The target is a Streptomyces peptidase inhibitor family I36 protein, possibly a single domain of it.

Target sequence: MTSIKIRTFAVALATIGATTLTASSAQAAQQGYDCDTGYVCFYSGPNGTGTRCAWLVDDPDWQGGNIQCNAFSVPRSIYNMGVAGYPDHIAYYQETDYVNRKGCTAPGQYGNLAGTYSIRSHKWHRSC

Starting nanobody (both chains are numbered sequentially): EVQLVESGGGLVQAGGSLRLSCVASGITFDNIFMAWYRQPPGNERDWVATIVLTATYYADSVKGRFTVSRDNAKNTLYLQMNSLEPEDTATYYCWDVKRNIWGQGTLVTVSS

Backbone model:
Amino acid sequence: MTSIKIRTFAVALATIGATTLTASSAQAAQQGYDCDTGYVCFYSGPNGTGTRCAWLVDDPDWQGGNIQCNAFSVPRSIYNMGVAGYPDHIAYYQETDYVNRKGCTAPGQYGNLAGTYSIRSHKWHRSC
Amino acid sequence: EVQLVESGGGLVQAGGSLRLSCVASGITFDNIFMAWYRQPPGNERDWVATIVLTATYYADSVKGRFTVSRDNAKNTLYLQMNSLEPEDTATYYCWDVKRNIWGQGTLVTVSS
């Protein structure tokens, strides 16, 4: 077996306020984002800075369960390193249990969030 | 140094069951992000199932019929396939998602 899946996407630049970009993992790393393959990562600062919280799976309550993001409640940036071809889109929600959707990212997307809302849950989907 | 080897494929009649195994070597099986893909003859690889930590995800076409699981003591990932249909005929591959390592594949043929 010699074929390998290429998971790289590229999309437009961030704008003022809530934005997400889709780009190759090399471009995201050059911009300062650090997120392992398969994870979604949220950051307390803009441009992938500050404290990072990272998930491989859904989380119905960021403040509970197996993985807890206690360092911040208002994320300022996101990087979706989901692997293409399975539930690889991330929807994020202001309340627990996937209530009040605030946004969604495709695999490879990274960028700044508005910083005006808290997030308490997220869920992997096949599409936004 | 890391290798994945699939087994358990074969010829089965429609409605039958098979259990595929994927044995990992060269890793500590605390790696918790594994997937099954399949490649039907003459087609591209399609996603089948993913296991991440304790969470499992399935393609719509296999939900309710296939179950992914793992046995960390044996470094083995399983795919239990029930109620097989001819459209399930494919070469099945396991994938270590984080390391981007694929196994060699095991052929499943479902006859009507």

All structures and binding effects here are computed predictions, with no experimental measurements behind them.

## Candidate 1: position 59

Aspartate goes in place of the binder's Ala59, a CDR2 residue with no steady target contact. The candidate ranks higher and becomes the working design. Asp59 forms a salt bridge with target Arg126, the pose shifts, and binder Tyr37 gains a hydrogen bond to the target's Tyr86 backbone. Pairing opposite charges probably helps anchor the nanobody.

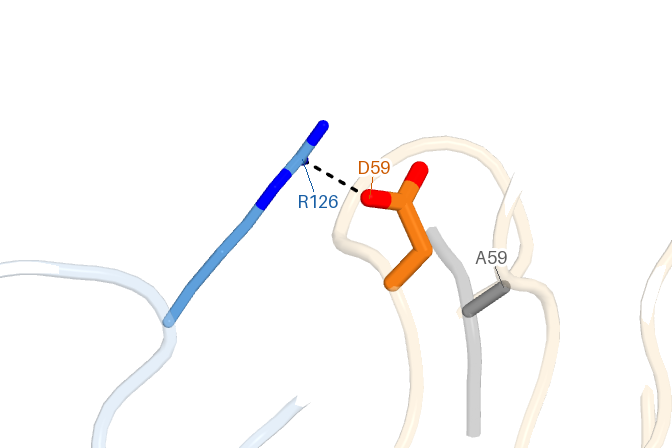
Aspartate in place of Ala59 near Arg126, with the old side chain gray, the new one orange and target residues blue. Each close-up shows one of several predicted models, with close polar atoms joined by dashes; the discussion ignores those that don't recur across predictions.

## Candidate 2: position 57

Phenylalanine stands in place of binder Tyr57, in CDR2. The tyrosine hydrogen-bonds to target Asp58 and its backbone, and rests against Asp58 and Pro87. This ranks far lower, and no reliable pose emerges. Only a hydroxyl is removed, suggesting that its hydrogen bonds help locate the binder.

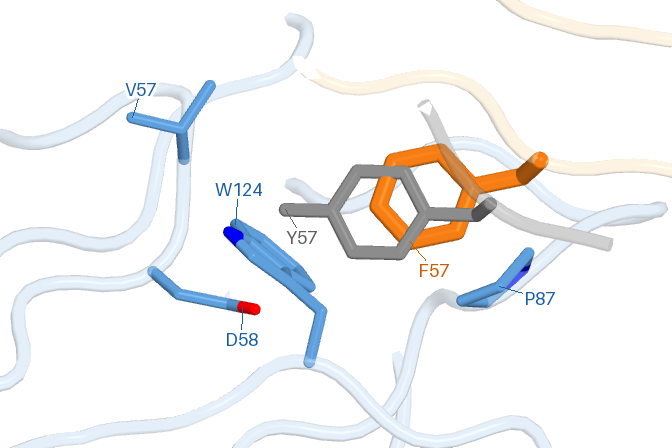
Phenylalanine in place of Tyr57, with target Val57, Asp58, Pro87 and Trp124.

## Candidate 3: position 52

Next comes threonine in place of binder Val52, which nestles against target Leu56 and Val57 from CDR2. Predicted binding is much weaker, and the model cannot place the binder with confidence. Threonine keeps valine's approximate shape but trades a methyl for a hydroxyl, probably a poor match for these nonpolar neighbours.

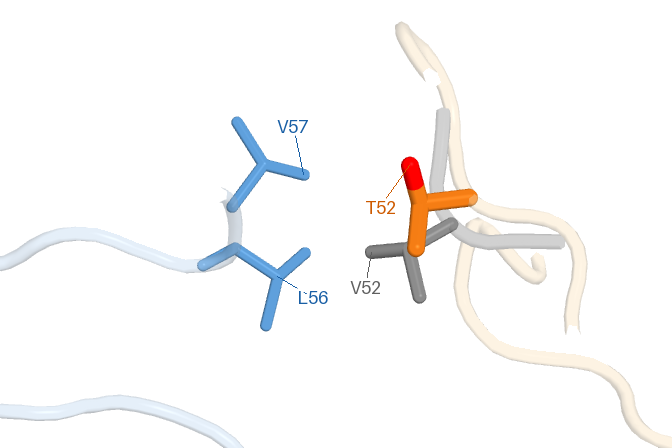
Threonine in place of Val52, laid onto the earlier pose beside target Leu56 and Val57.

## Candidate 4: position 57

This candidate has glycine in place of binder Tyr57, the partner of target Asp58 and Pro87. It is predicted to destabilize the complex greatly, leaving the pose uncertain. Glycine supplies neither ring nor hydroxyl, and its flexibility may also loosen CDR2.

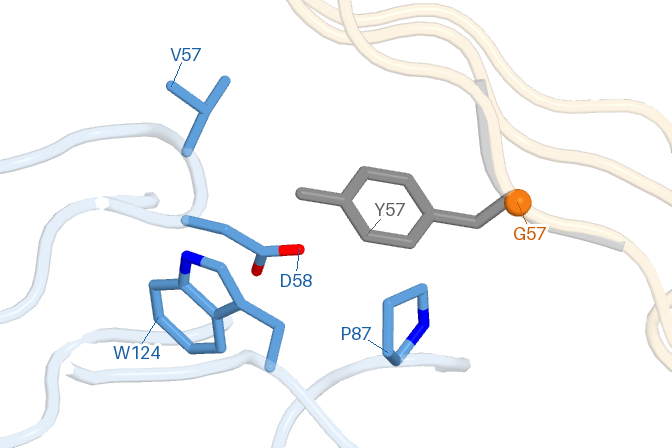
Glycine in place of Tyr57, overlaid on the earlier pose with target Val57, Asp58, Pro87 and Trp124.

## Candidate 5: position 97

In CDR3, tyrosine goes in place of binder Val97, which touches target Val83. The substitution is expected to enhance affinity and joins Asp59 in the working design. Tyr97 lies against target Ala84 and hydrogen-bonds to the Gly38 backbone. Its longer reach and polar tip seem to outweigh the loss of a hydrogen bond between binder Trp47 and the target's Tyr86 backbone.

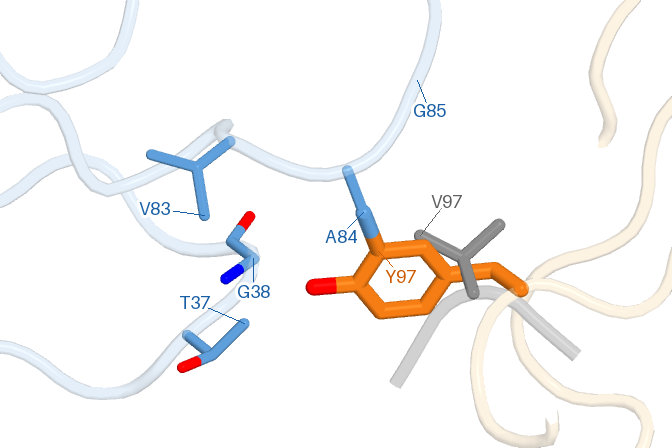
Tyrosine in place of Val97, among target Thr37, Gly38, Val83, Ala84 and Gly85.

## Candidate 6: position 52

Leucine is tried in place of binder Val52, against target Leu56 and Val57. The result ranks much lower. Leu52 touches both residues, binder Trp47 regains its bond to the Tyr86 backbone, and binder Tyr97 moves from target Ala84 to Val83. These contacts do not readily explain the drop. Taken with threonine, the result suggests that both valine's compact shape and its nonpolar character matter.

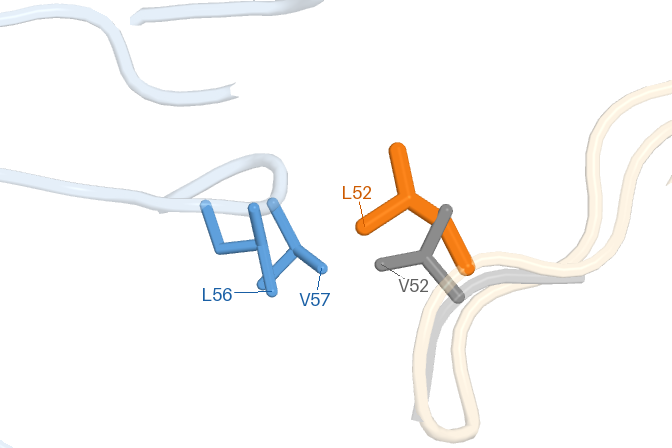
Leucine in place of Val52, beside target Leu56 and Val57.

## Candidate 7: position 50

Glutamine goes in place of binder Thr50, a CDR2 residue that hydrogen-bonds to the target's Tyr86 backbone and sits against Pro87. A large reduction in affinity is expected, and no dependable pose is found. Glutamine can also form hydrogen bonds, but may be too long to fit this close to the target backbone.

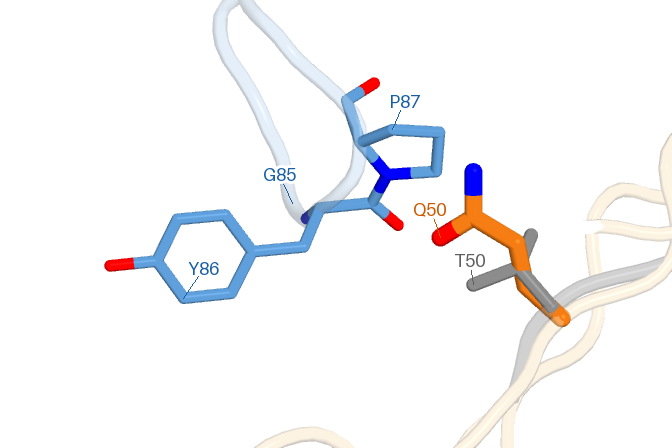
Glutamine in place of Thr50, laid onto the earlier pose with target Gly85, Tyr86 and Pro87.

## Candidate 8: position 57

Here serine is in place of binder Tyr57, which now touches target Trp124 as well as Asp58 and Pro87. Predicted binding is far weaker, with the binder's placement unresolved. Serine keeps a hydroxyl, but probably cannot reach Asp58 or fill the ring's space.

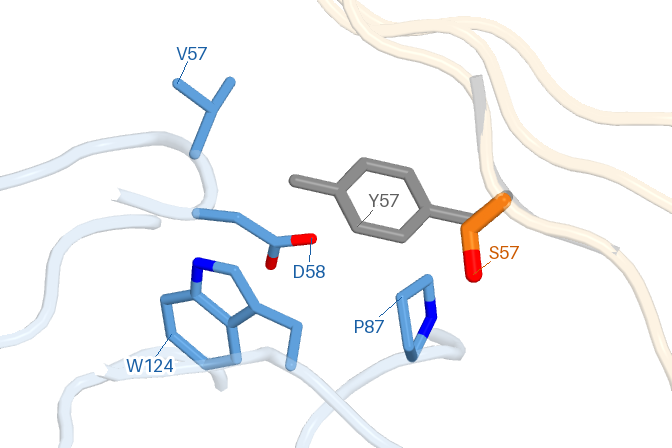
Serine in place of Tyr57, overlaid on the earlier pose with target Val57, Asp58, Pro87 and Trp124.

## Candidate 9: position 57

Glutamine in place of binder Tyr57 puts an amide where the tyrosine meets target Asp58, Pro87 and Trp124. The candidate ranks far lower and yields no trustworthy pose. A flexible polar chain apparently cannot replace a rigid ring holding its donor in position.

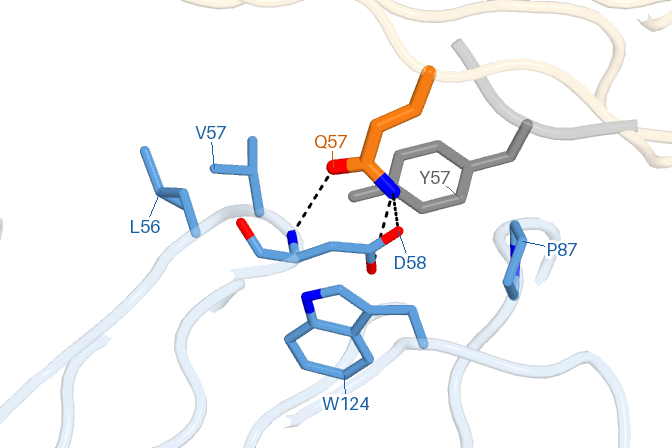
Glutamine in place of Tyr57, with target Leu56, Val57, Asp58, Pro87 and Trp124.

## Candidate 10: position 57

Arginine in place of binder Tyr57 brings a positive charge to the site facing target Asp58, Pro87 and Trp124. This is predicted to destabilize the complex severely, and the pose is uncertain. Although arginine could in principle pair with Asp58, the site seems to depend more on tyrosine's shape.

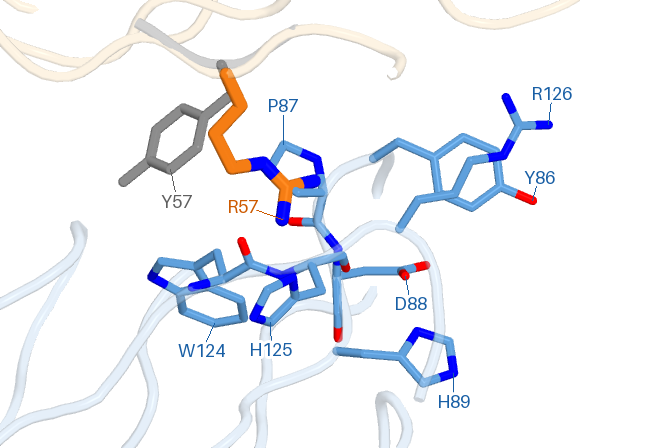
Arginine in place of Tyr57, laid onto the earlier pose near target residues including Pro87, Trp124 and Arg126.

## Candidate 11: position 33

In CDR1, arginine goes in place of binder Phe33, which by now only grazes target Tyr86. Predicted binding is stronger, so Arg33 enters the working design. It leans on target Ala84, and binder Trp47 recovers its hydrogen bond to the Tyr86 backbone. No salt bridge appears, so the benefit may come from a flexible chain that reaches Ala84 while letting its neighbours settle.

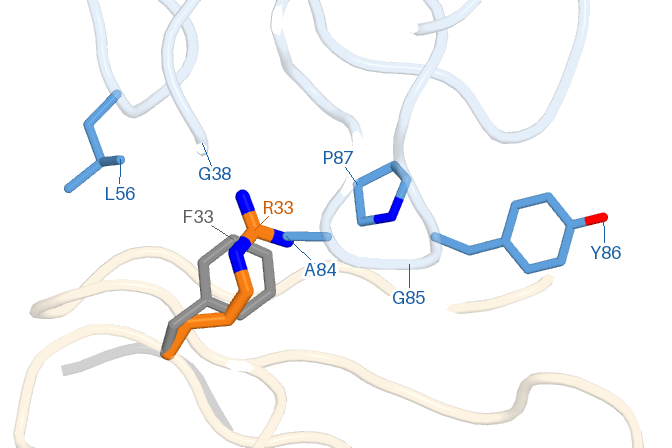
Arginine in place of Phe33, with target Gly38, Leu56 and the Ala84 to Pro87 loop.

## Candidate 12: position 33

Leucine in place of binder Arg33 alters the side chain resting on target Ala84. The substitution is expected to reduce affinity sharply. Leu33 makes no lasting contact with the target, perhaps because it is too short to span the gap.

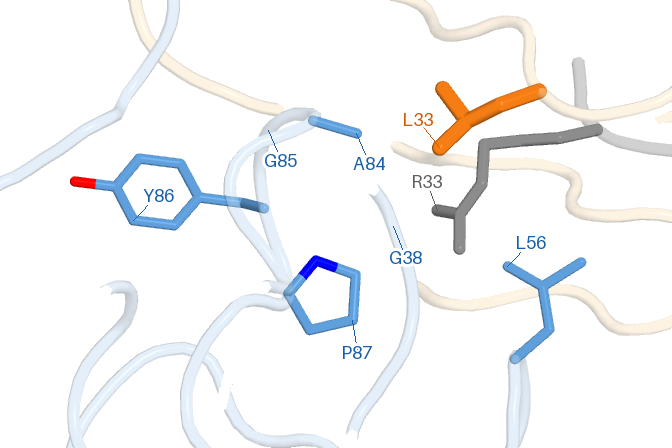
Leucine in place of Arg33, with target Gly38, Leu56 and the Ala84 to Pro87 loop.

## Candidate 13: position 33

Tyrosine now stands in place of binder Arg33, the neighbour of target Ala84. It ranks much lower. Tyr33 touches target Val83 and hydrogen-bonds to the Gly85 and Tyr86 backbone, but binder Tyr37 loses its packing against Tyr86 and binder Trp95 loses Ala84. The rigid ring may win its own contacts by displacing more useful ones.

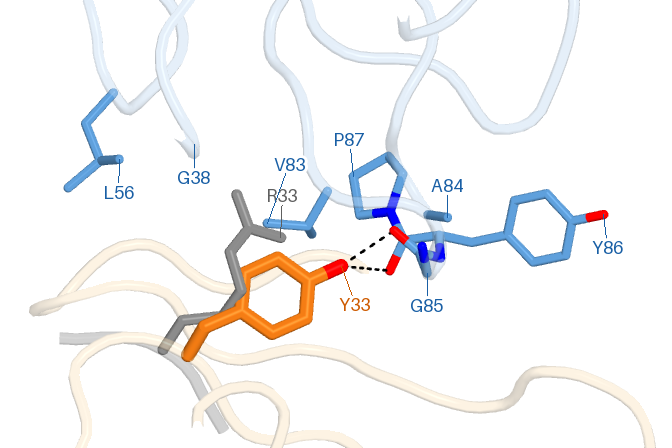
Tyrosine in place of Arg33, with target Gly38, Leu56 and the Val83 to Pro87 stretch.

## Candidate 14: position 95

Aspartate goes in place of binder Trp95, whose ring covers target Ala84 and Gly85 from CDR3. Predicted binding is weaker. In a shifted pose, Asp95 forms salt bridges with target Lys5 and Arg7, while binder Asn100, Ile101 and Trp102 engage the target's N-terminus. Binder Arg33 and Tyr97 lose target Ala84, and binder Tyr37 no longer packs against Tyr86. The new contacts apparently fail to repay the lost packing.

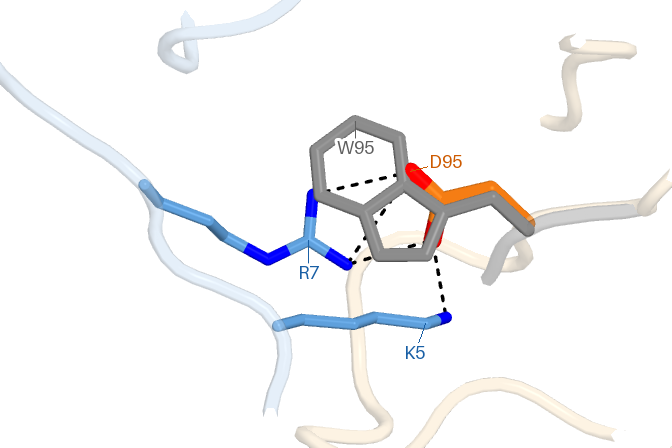
Aspartate in place of Trp95 near target Lys5 and Arg7, with the old binder laid onto the new pose.

## Candidate 15: position 55

This candidate has glycine in place of binder Ala55, a CDR2 residue touching target Val57. It ranks far lower. Gly55 only brushes Val57, the pose shifts, and binder Val52 loses Val57 too. At target Tyr86, binder Tyr37's packing and Trp47's hydrogen bond disappear. Alanine's methyl may both fill space and steady the loop.

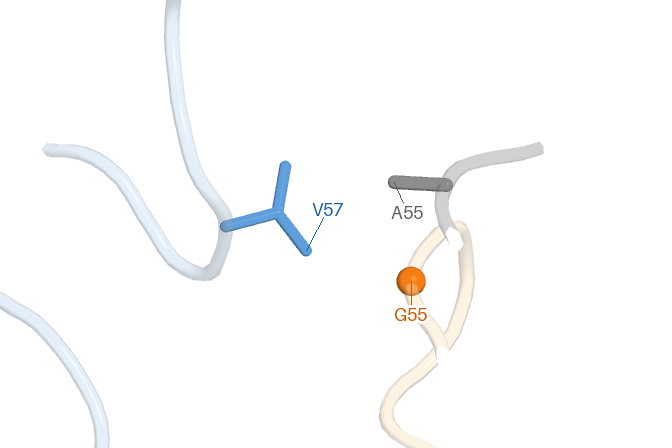
Glycine in place of Ala55, beside target Val57.

## Candidate 16: position 57

Phenylalanine in place of binder Tyr57 returns, now alongside Arg33 and Tyr97. The tyrosine bonds to target Asp58 and touches Pro87 and Trp124. Affinity is expected to fall, though less steeply than with this substitution earlier. Phe57 keeps Pro87 and Trp124 but loses Asp58, and binder Tyr37 stops packing against target Tyr86. The improved interface may hold the pose despite the missing hydroxyl, which still appears valuable.

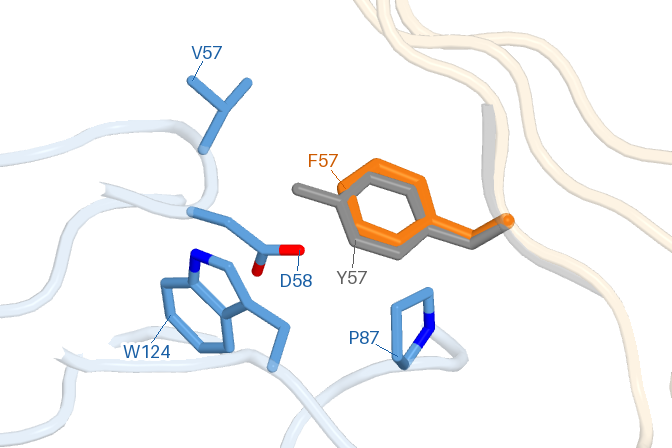
Phenylalanine in place of Tyr57, among target Val57, Asp58, Pro87 and Trp124.

## The final design and the target's preferences

Candidate 11 is the best overall, carrying Arg33, Asp59 and Tyr97. It ranks far higher than the starting nanobody, and its interface is predicted with confidence.

Final sequence: EVQLVESGGGLVQAGGSLRLSCVASGITFDNIRMAWYRQPPGNERDWVATIVLTATYYDDSVKGRFTVSRDNAKNTLYLQMNSLEPEDTATYYCWDYKRNIWGQGTLVTVSS

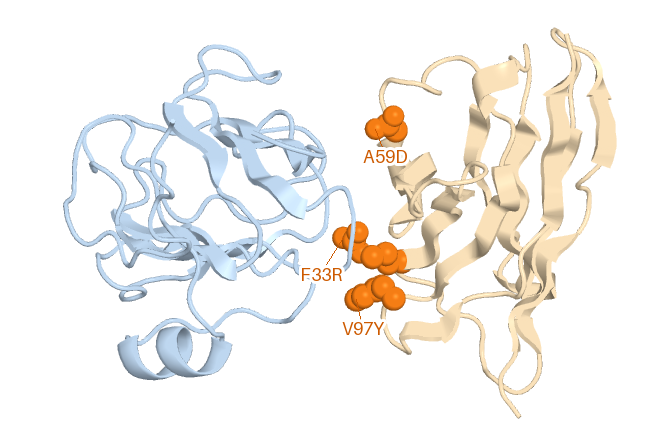
The whole final complex, with the target pale blue, the binder pale orange and side chains that differ from the start as orange spheres.

The predictions favor a binder that closely follows the target's Ala84 to Pro87 loop. Binder Tyr37, Trp47 and the short, polar Thr50 hydrogen-bond to the Tyr86 backbone. Ala84 is covered by the long, flexible Arg33 and the large rings of Trp95 and Tyr97, the last also touching target Thr37.

At target Leu56 and Val57, the favored partners are nonpolar and closely fitted: binder Val52, Leu53 and Ala55. Binder position 57 prefers tyrosine to every alternative tried, with a hydroxyl for target Asp58 and a ring for Pro87 and Trp124. Target Arg126 suits acidic partners, supplied by binder Asp59 and Asp46.

The predictions argue against replacing binder Tyr57, lengthening Thr50, making Val52 larger or polar, trimming Ala55, or putting leucine or tyrosine at position 33. They also disfavor gaining hydrogen bonds or salt bridges at the expense of packing around target Ala84 and Tyr86.